The target is a carrier domain-containing protein from Actinomycetes, and the sequence here may be just one domain of it. Its site is a largely helical surface bordered by loops, and the binder is a nanobody.

Target sequence: MPDTQPTPLDLEDLRRTIAEVFCVDPGEVTDETRFVEDLGGDSLLALEVIVALEKKYTVRFAESDVRALTTLPRTYDVLADKLGAHG

Starting nanobody: QVQLQESGGGLVQAGGSLRLSCAASGNTFGIDAYGWYRQAPGKEREFVAGISRVSTRYADSVKGRFTISRDNAKNTVYLQMNSLKPEDTAVYYCAALDTYTRSLYWGQGTQVTVSS

Predicted complex (target, then binder):
């Protein structure tokens, strides 16, 4: 009786998660918003995003994945690869 | 290429204090942020505290009781845990982010047990 399912990847749910880590309104996390440059993020917030997303979606990020966690759409693409039939 | 080793855990009575250490070794030049996470039996791992060169952050449940700090000369981060409660009982894990290599490292964990 499996009742453990991976969290579905949903763009708005991802936006809310990122906004929670950065302590900003989800509306501030636009497609063009750069996490470090535009939200005042630093390496601590980068760490927290990585750990939060690994936990939420039950994934592990490689070095190349972490490099791409810079905007909402790029983060979505990385998660889609990790969770789907990609690669 | 980075190893993290936690220490300082143990058994302590409620209201007591412990100081956890996380020593980083290996190629540590790019490590810029550390975090403490904990996992109690039957629960998910949760954020406790984090530190970078410019900021610190704490989970609401530990704010005012725990203090994170770092000693860059020793490549070590600390978690001072005061006013401990039985609810703080968990395995505590150190995490580090190397922003140069973009790698996330985890330690093996240290047990903290708070008895009433």
């Amino acid at each position: 009786m499996p009742d453990t399912q991976p969290t579905p990847l949903d763009l708005e749910d991802l936006r809310r998660t990122i906004a929670e880590v950065f302590c900003v309104d989800p509306g501030e996390v636009t497609d063009e918003t750069r996490f470090v440059e535009d939200l005042g993020g630093d390496s601590l917030l980068a760490l927290e995003v990585i750990v939060a997303l690994e936990k939420k979606y039950t994934v592990r990020f490689a070095e190349s994945d972490v490099r791409a966690l810079t905007t909402l759409p790029r983060t979505y693409d990385v998660l889609a690869d990790k969770l789907g039939a990609h690669g | 290429q980075v190893q993290l080793q936690e220490s300082g855990g143990g058994l302590v009575q409620a209201g007591g204090s412990l100081r956890l250490s996380c020593a980083a070794s290996g190629n540590t030049f790019g490590i810029d942020a550390y975090g403490w996470y904990r996992q109690a039996p039957g629960k998910e791992r949760e954020f406790v505290a984090g530190i970078s060169r410019v900021s610190t952050r704490y989970a609401d449940s530990v704010k005012g009781r725990f203090t994170i700090s770092r000693d860059n000369a020793k490549n070590t981060v600390y978690l001072q845990m005061n006013s401990l409660k039985p609810e703080d009982t968990a395995v505590y894990y150190c995490a580090a982010l190397d922003t140069y290599t973009r790698s996330l490292y985890w330690g093996q964990g240290t047990q903290v047990t708070v008895s009433s």

All structures and binding effects here are predictions, not measurements, and may be mistaken. Residues are numbered sequentially along each chain, without an antibody numbering scheme.

The target offers a hydrophobic patch of Leu44, Ala46, Leu47, Ile50 and Val51, with polar residues around it. At the start, binder Ala33 in CDR1, Leu97 in CDR3 and the framework's Tyr37 and Trp106 lie against this patch. In CDR2, Ser52 and Ser55 hydrogen-bond to target Asp42, while Arg57 forms a salt bridge with target Glu48.

## Step 1: Y34H, S52P, R57K

Three binder residues near target Leu44 change: Tyr34, which grazes it and Leu47, and Ser52 and Arg57, the partners of target Asp42 and Glu48. The variant ranks far worse than the start and cannot be placed reliably. Proline removes a hydroxyl and restricts the backbone, which may disturb CDR2, though its share of the loss is unknown.

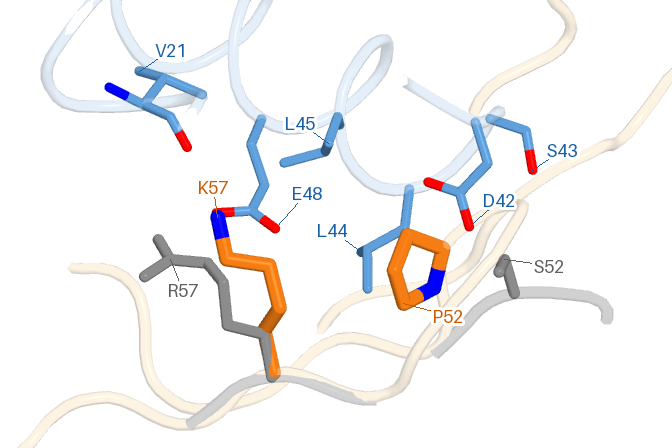
R57K and S52P overlaid on the earlier pose near target Asp42, Leu44 and Glu48, with old side chains gray, new ones orange and target residues blue. The close-ups each come from a single predicted structure, whose polar contacts are dashed; the text counts only contacts that most of the models share.

## Step 2: A33V, L97I

Binder Ala33 rests on target Ser43 and Leu47, and binder Leu97 on target Ala46, Leu47 and Ile50. With valine and isoleucine in their places, computed binding goes down, and the pose is uncertain. Both new side chains branch close to the backbone, so shape may matter here as well as hydrophobicity.

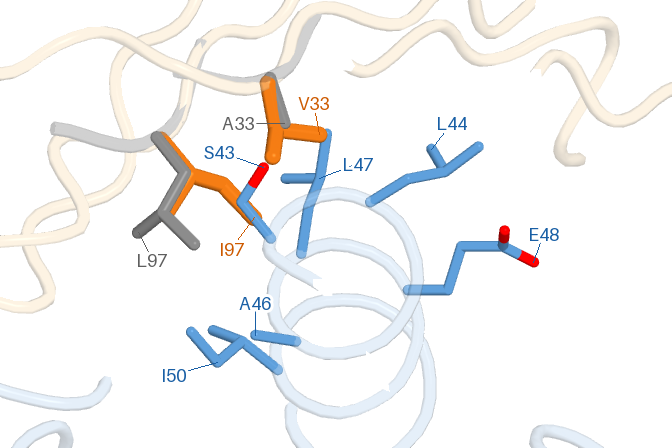
L97I and A33V overlaid on the earlier pose beside target Ser43, Ala46, Leu47 and Ile50.

## Step 3: S52D, R102N

Aspartate replaces binder Ser52, which bonds to target Asp42, and asparagine replaces binder Arg102, which lies against target Val66 and Arg67. The ranking is essentially unchanged, and the start remains the running best.

The new Asp52 hydrogen-bonds to target Ser43 but sits near the like charge of Asp42, which loses its contacts with binder Val54 and Ser55. Binder Asn102 keeps only target Val66. Gains and losses may cancel.

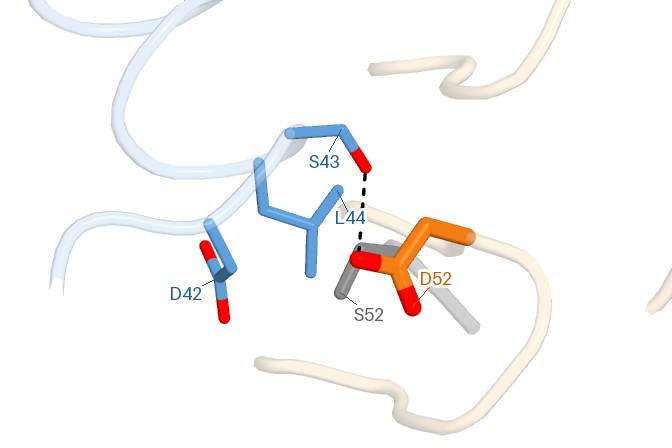
S52D with target Asp42, Ser43 and Leu44.

## Step 4: R53S, V54R, R102G

Binder Arg53 has no lasting contact, Val54 leans on target Asp42, and Arg102 meets target Val66 and Arg67. Replacing them gives a design that ranks far better, and all three changes are carried forward.

The contacts do not explain so large a gain. Binder Ser53 stays free, Arg54 only brushes target Gly41 and Asp42, and Gly102 skims target Glu63 and Val66, while binder Tyr37 gains target Leu47. It may help to bring positive charge toward target Asp42 and remove it from beside target Arg67.

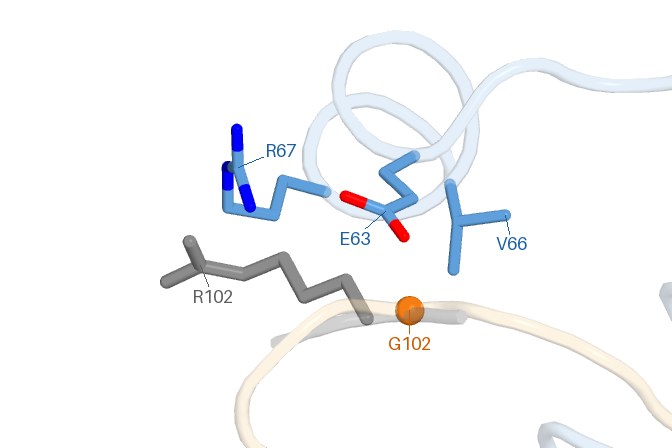
R102G with target Glu63, Val66 and Arg67.

## Step 5: G35S, A96V, Y100W

Each change enlarges a binder residue with only a glancing contact: Gly35 and Ala96 at target Leu47, Tyr100 at target Arg67. By the model, the result is less likely to bind than the running best.

Binder Ser35 and Leu104 now press on target Leu47, while binder Ala33 moves from it to Leu44. The new Val96 and Trp100 remain marginal. The extra bulk seems to rearrange the packing without improving it.

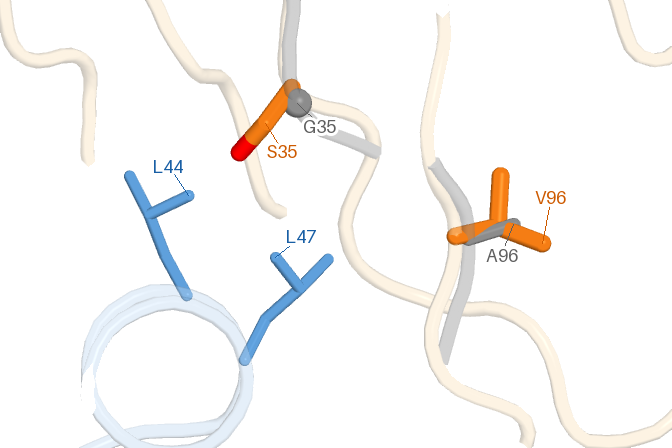
G35S and A96V with target Leu44 and Leu47.

## Step 6: S52R, L97I

Binder Ser52, a hydrogen-bond partner of target Asp42, becomes arginine, and binder Leu97 on the hydrophobic patch becomes isoleucine. Computed binding drops sharply, and no dependable pose emerges. Arginine complements the aspartate's charge but may be too long for this spot, and L97I is also suspect after step 2.

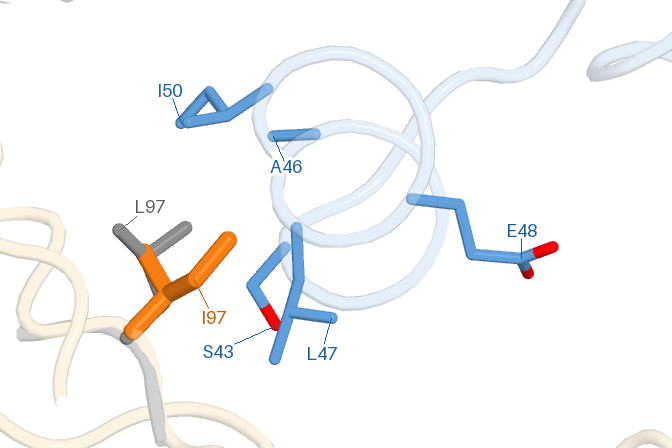
L97I overlaid on the earlier pose near target Ala46, Leu47 and Ile50.

## Step 7: G50D, A96L

Two small binder residues grow: Gly50, just in reach of target Leu44, and Ala96, just in reach of target Leu47. The variant ranks far worse, with its placement unresolved. A carboxylate beside a leucine would shed water without gaining a partner, and the larger residue at 96 may add crowding.

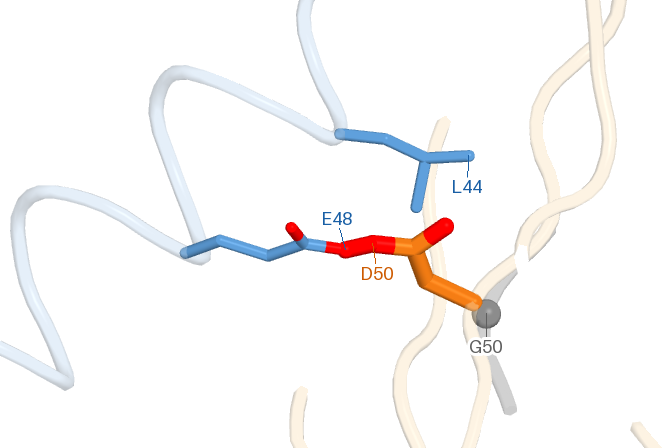
G50D with target Leu44 and Glu48.

## Step 8: S55G, L97T, S103Q

In the running best, binder Ser55 and Ser103 hydrogen-bond to target Asp42 and Glu63 respectively, and Leu97 covers part of the hydrophobic patch. Changing all three makes binding far less likely, by the model. Without a trustworthy pose the cause is unclear, but glycine gives up a hydroxyl and threonine offers less nonpolar surface than leucine.

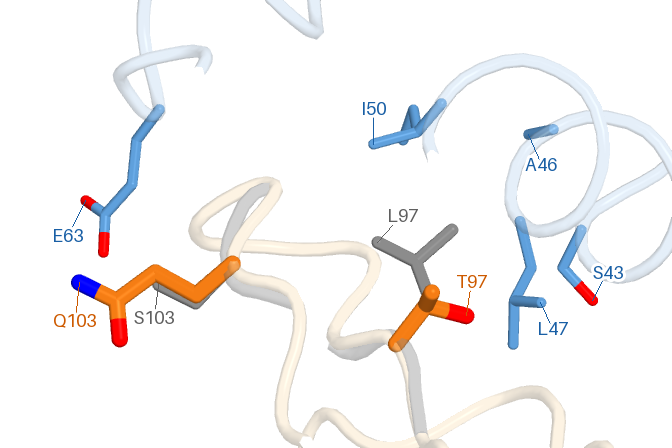
L97T and S103Q overlaid on the earlier pose near target Leu47, Ile50 and Glu63.

## Step 9: Y34T, S52R, S55A

This step replaces both binder serines that bond to target Asp42, along with binder Tyr34 at the edge of target Leu44 and Leu47. It ranks far worse and yields no reliable pose. Losing both hydroxyls while adding bulk at 52 plausibly spoils the fit around the aspartate.

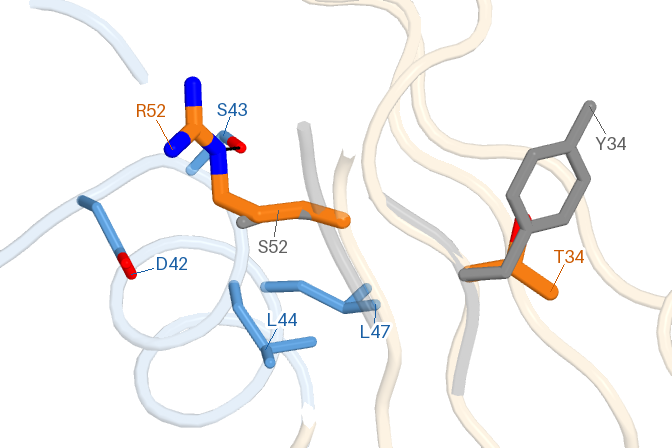
S52R and Y34T with target Asp42, Ser43, Leu44 and Leu47.

## Step 10: R54G, T99Y, T101L

Before these changes, binder Arg54 grazes target Gly41 and Asp42, Thr99 sits on target Ser43, and Thr101 on target Glu63. With them, the modelled interface deteriorates.

Binder Tyr99 reaches target Ala46, and Leu101 makes a backbone hydrogen bond with target Arg67. However, binder Gly54 has no steady partner, and Ala33 and Tyr37 both leave target Leu47. These losses may outweigh the new contacts.

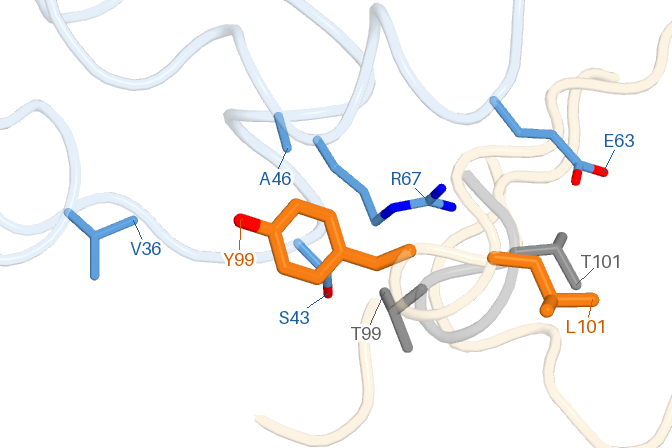
T99Y and T101L with target Ser43, Ala46, Glu63 and Arg67.

## Step 11: A33S, I51H, T101Y

The changes fall on binder Ala33, against target Ser43 and Leu47; Ile51, skimming target Leu44; and Thr101, against target Glu63. Computed binding goes down steeply.

Binder Ser33 bonds to the backbone of target Ser43 and trades Leu47 for Leu44, while binder His51 and Tyr101 hardly reach the target. These modest shifts do not explain the size of the loss. Ile51 usually faces a nanobody's core, so histidine might unsettle the support for CDR2.

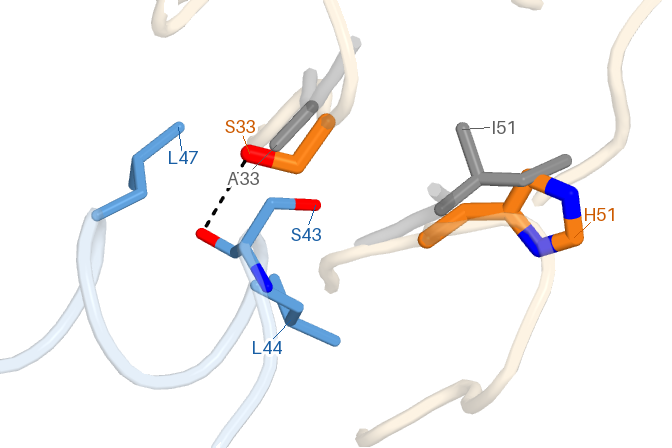
A33S and I51H with target Ser43, Leu44 and Leu47.

## Step 12: Y34I, S103K

Isoleucine replaces binder Tyr34, lightly touching target Leu44 and Leu47, and lysine replaces binder Ser103, hydrogen-bonded to target Glu63. Computed binding holds about level, and neither change is kept.

The new Lys103 lies against target Glu63 without forming a salt bridge. Binder Ala33 and Tyr37 lose target Leu47, and Ser52 loses its bond to target Asp42, which suggests that these contacts are not indispensable.

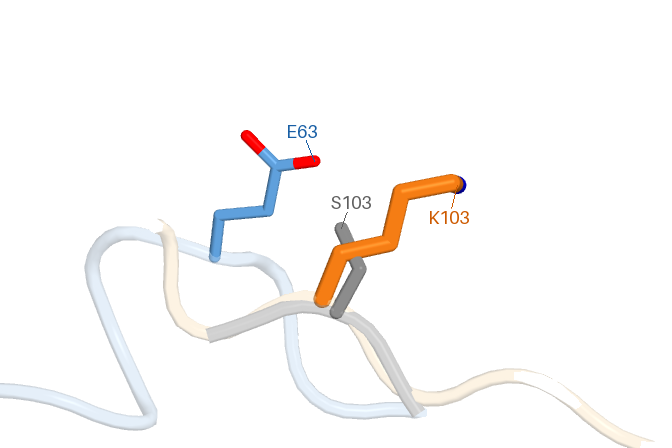
S103K with target Glu63.

## Step 13: S55R, T101L

Binder Ser55, hydrogen-bonded to target Asp42, becomes arginine, and binder Thr101, resting on target Glu63, becomes leucine. The modelled interface improves, making this the running best.

Binder Arg55 forms a salt bridge with target Asp42, bonds to the backbone of Gly40 and lies along Leu44. Neighbouring binder Arg54 now bonds to the backbone of target Gly41, and Leu101 makes a backbone hydrogen bond with target Arg67. Arginine seems well matched, with a charged tip for the acidic loop and a hydrocarbon stem for the leucine, although its effect cannot be separated from that of T101L.

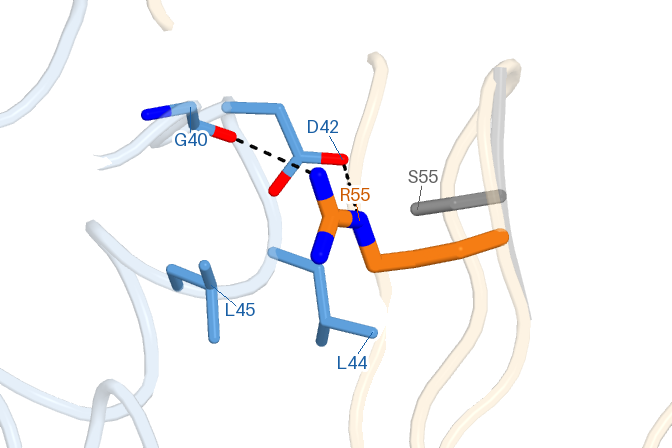
S55R with target Gly40, Asp42, Leu44 and Leu45.

## Step 14: G35N, G50D

Binder Gly35 and Gly50, in faint contact with target Leu47 and Leu44 respectively, receive polar side chains. The design ranks far worse than the new running best, and its pose is unresolved. Taken with steps 5 and 7, this suggests that the glycines leave room for the target's leucines.

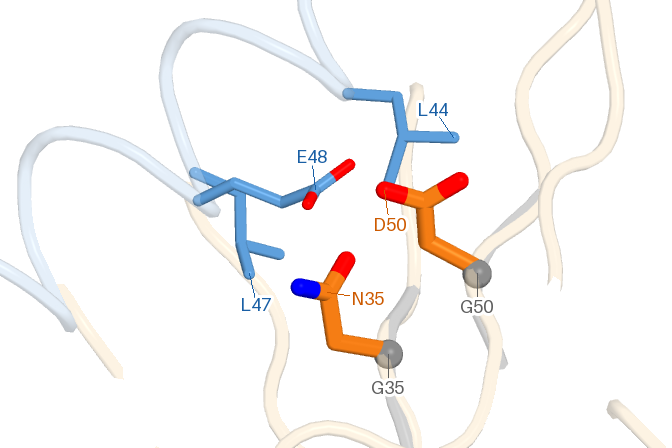
G50D and G35N overlaid on the earlier pose near target Leu44, Leu47 and Glu48.

## Step 15: R57K, L97T

Binder Arg57 spans target Leu44, Leu45 and Glu48, and binder Leu97 spans target Ala46, Leu47 and Ile50. With lysine and threonine there, the modelled interface deteriorates badly.

The pose shifts. Binder Lys57 keeps the salt bridge to target Glu48 but loses both leucines, and Thr97 retains only target Leu47. Binder Ser52 and Arg54 also lose their hydrogen bonds. Preserving charge apparently does not make up for lost packing.

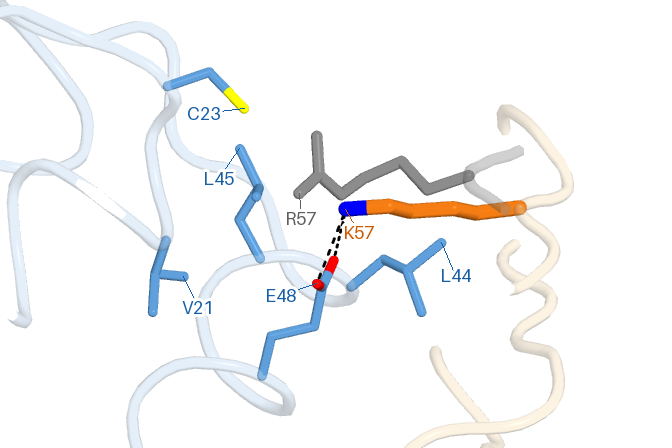
R57K with target Leu44, Leu45 and Glu48.

## Step 16: R55S, A96E, L101Y

Binder Arg55, engaged with target Gly40, Asp42 and Leu44, reverts to serine. Binder Ala96, close to target Leu47, and Leu101, backbone-bonded to target Arg67, change too. The model finds this variant far less likely to bind.

Binder Tyr101 preserves the backbone bond, but Ser55 offers only a hydrogen bond to target Asp42, and Arg54 lets go of target Gly41. The new Glu96 finds no stable partner. Both the thinner CDR2 network and an unpaired charge near the hydrophobic patch could contribute.

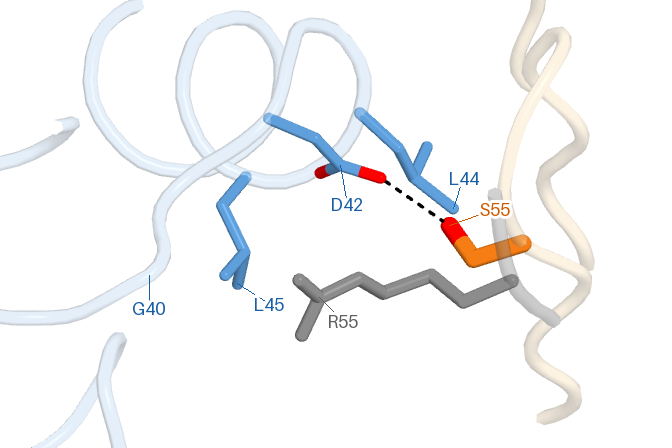
R55S with target Gly40, Asp42, Leu44 and Leu45.

## Step 17: R57V, L97K, L104E

Valine replaces binder Arg57, the partner of target Glu48, while charged residues replace binder Leu97, on target Ala46, Leu47 and Ile50, and binder Leu104, on target Val51. Computed binding falls a long way, leaving no credible pose. Removing a salt bridge and placing charges against nonpolar surface are both likely costs.

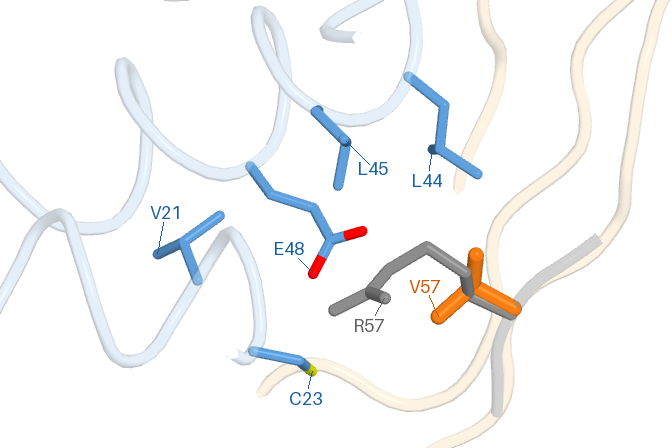
R57V overlaid on the earlier pose near target Leu44, Leu45 and Glu48.

## Step 18: R54Y, R55H

Aromatic rings replace binder Arg54 and Arg55, which contact target Asp42 and bond to the backbone at Gly41 and Gly40. The variant ranks worse.

Binder His55 still hydrogen-bonds to target Asp42, but the salt bridge and both backbone bonds disappear, and Tyr54 makes no lasting contact. The rings probably lack the reach and charge that suit this loop.

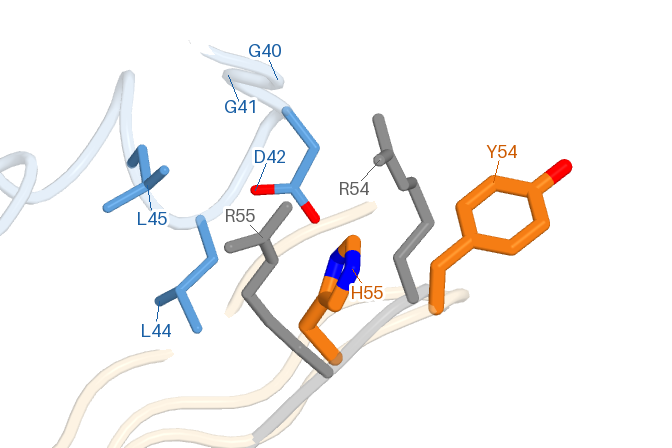
R55H and R54Y with target Gly40, Gly41, Asp42 and Leu44.

## Step 19: S52L, R54E

Binder Ser52, bonded to target Asp42 and touching Leu44, becomes leucine. Binder Arg54, at target Gly41 and Asp42, becomes glutamate. By the model, binding is much less likely.

Binder Leu52 touches the same residues without the hydrogen bond, Glu54 is disengaged, and Arg55 loses target Gly40 and Leu44. Repulsion from target Asp42 and bulk at 52 may together displace CDR2.

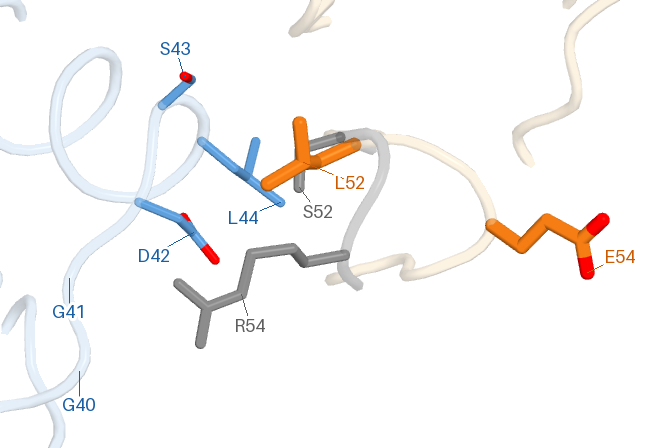
S52L and R54E with target Gly40, Gly41, Asp42 and Leu44.

## What the predictions favor

The best design overall comes from step 13. It carries R53S, V54R, S55R, T101L and R102G, ranks far better than the start, and has a confidently predicted interface.

Final sequence: QVQLQESGGGLVQAGGSLRLSCAASGNTFGIDAYGWYRQAPGKEREFVAGISSRRTRYADSVKGRFTISRDNAKNTVYLQMNSLKPEDTAVYYCAALDTYLGSLYWGQGTQVTVSS

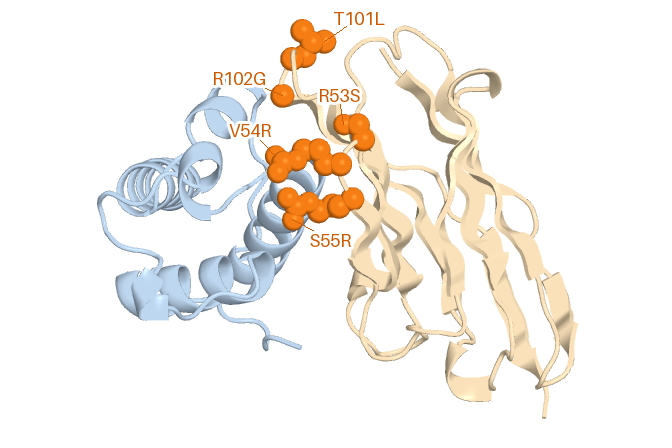
The whole final complex, with the target pale blue, the binder pale orange and side chains that differ from the start as orange spheres.

The predictions favor long, positive side chains facing the target's acidic residues: binder Arg54 and Arg55 at the loop from Gly40 to Asp42, and binder Arg57 at Glu48. These arginines supply packing as well as charge. Beside them, binder position 52 appears to prefer a small polar residue.

Over the hydrophobic patch, the model favors binder Leu97, supported by Ala33, Tyr37, Leu104 and Trp106, with Gly35, Gly50 and Ala96 kept small. At the rim, binder Asp32 bonds to target Ser43, and binder Glu44 and Arg45 hold target Lys55. Binder position 101 meets target Arg67 through a backbone bond, and position 103, at target Glu63, appears to accept serine or lysine.

The predictions argue against charged or polar replacements on the hydrophobic patch, added bulk at the small positions, and loss of the arginines at binder 54, 55 and 57. Even variants with the conservative L97I or R57K rank worse. Because every step combines changes, these preferences are inferred from patterns across variants, and none is established for a single residue.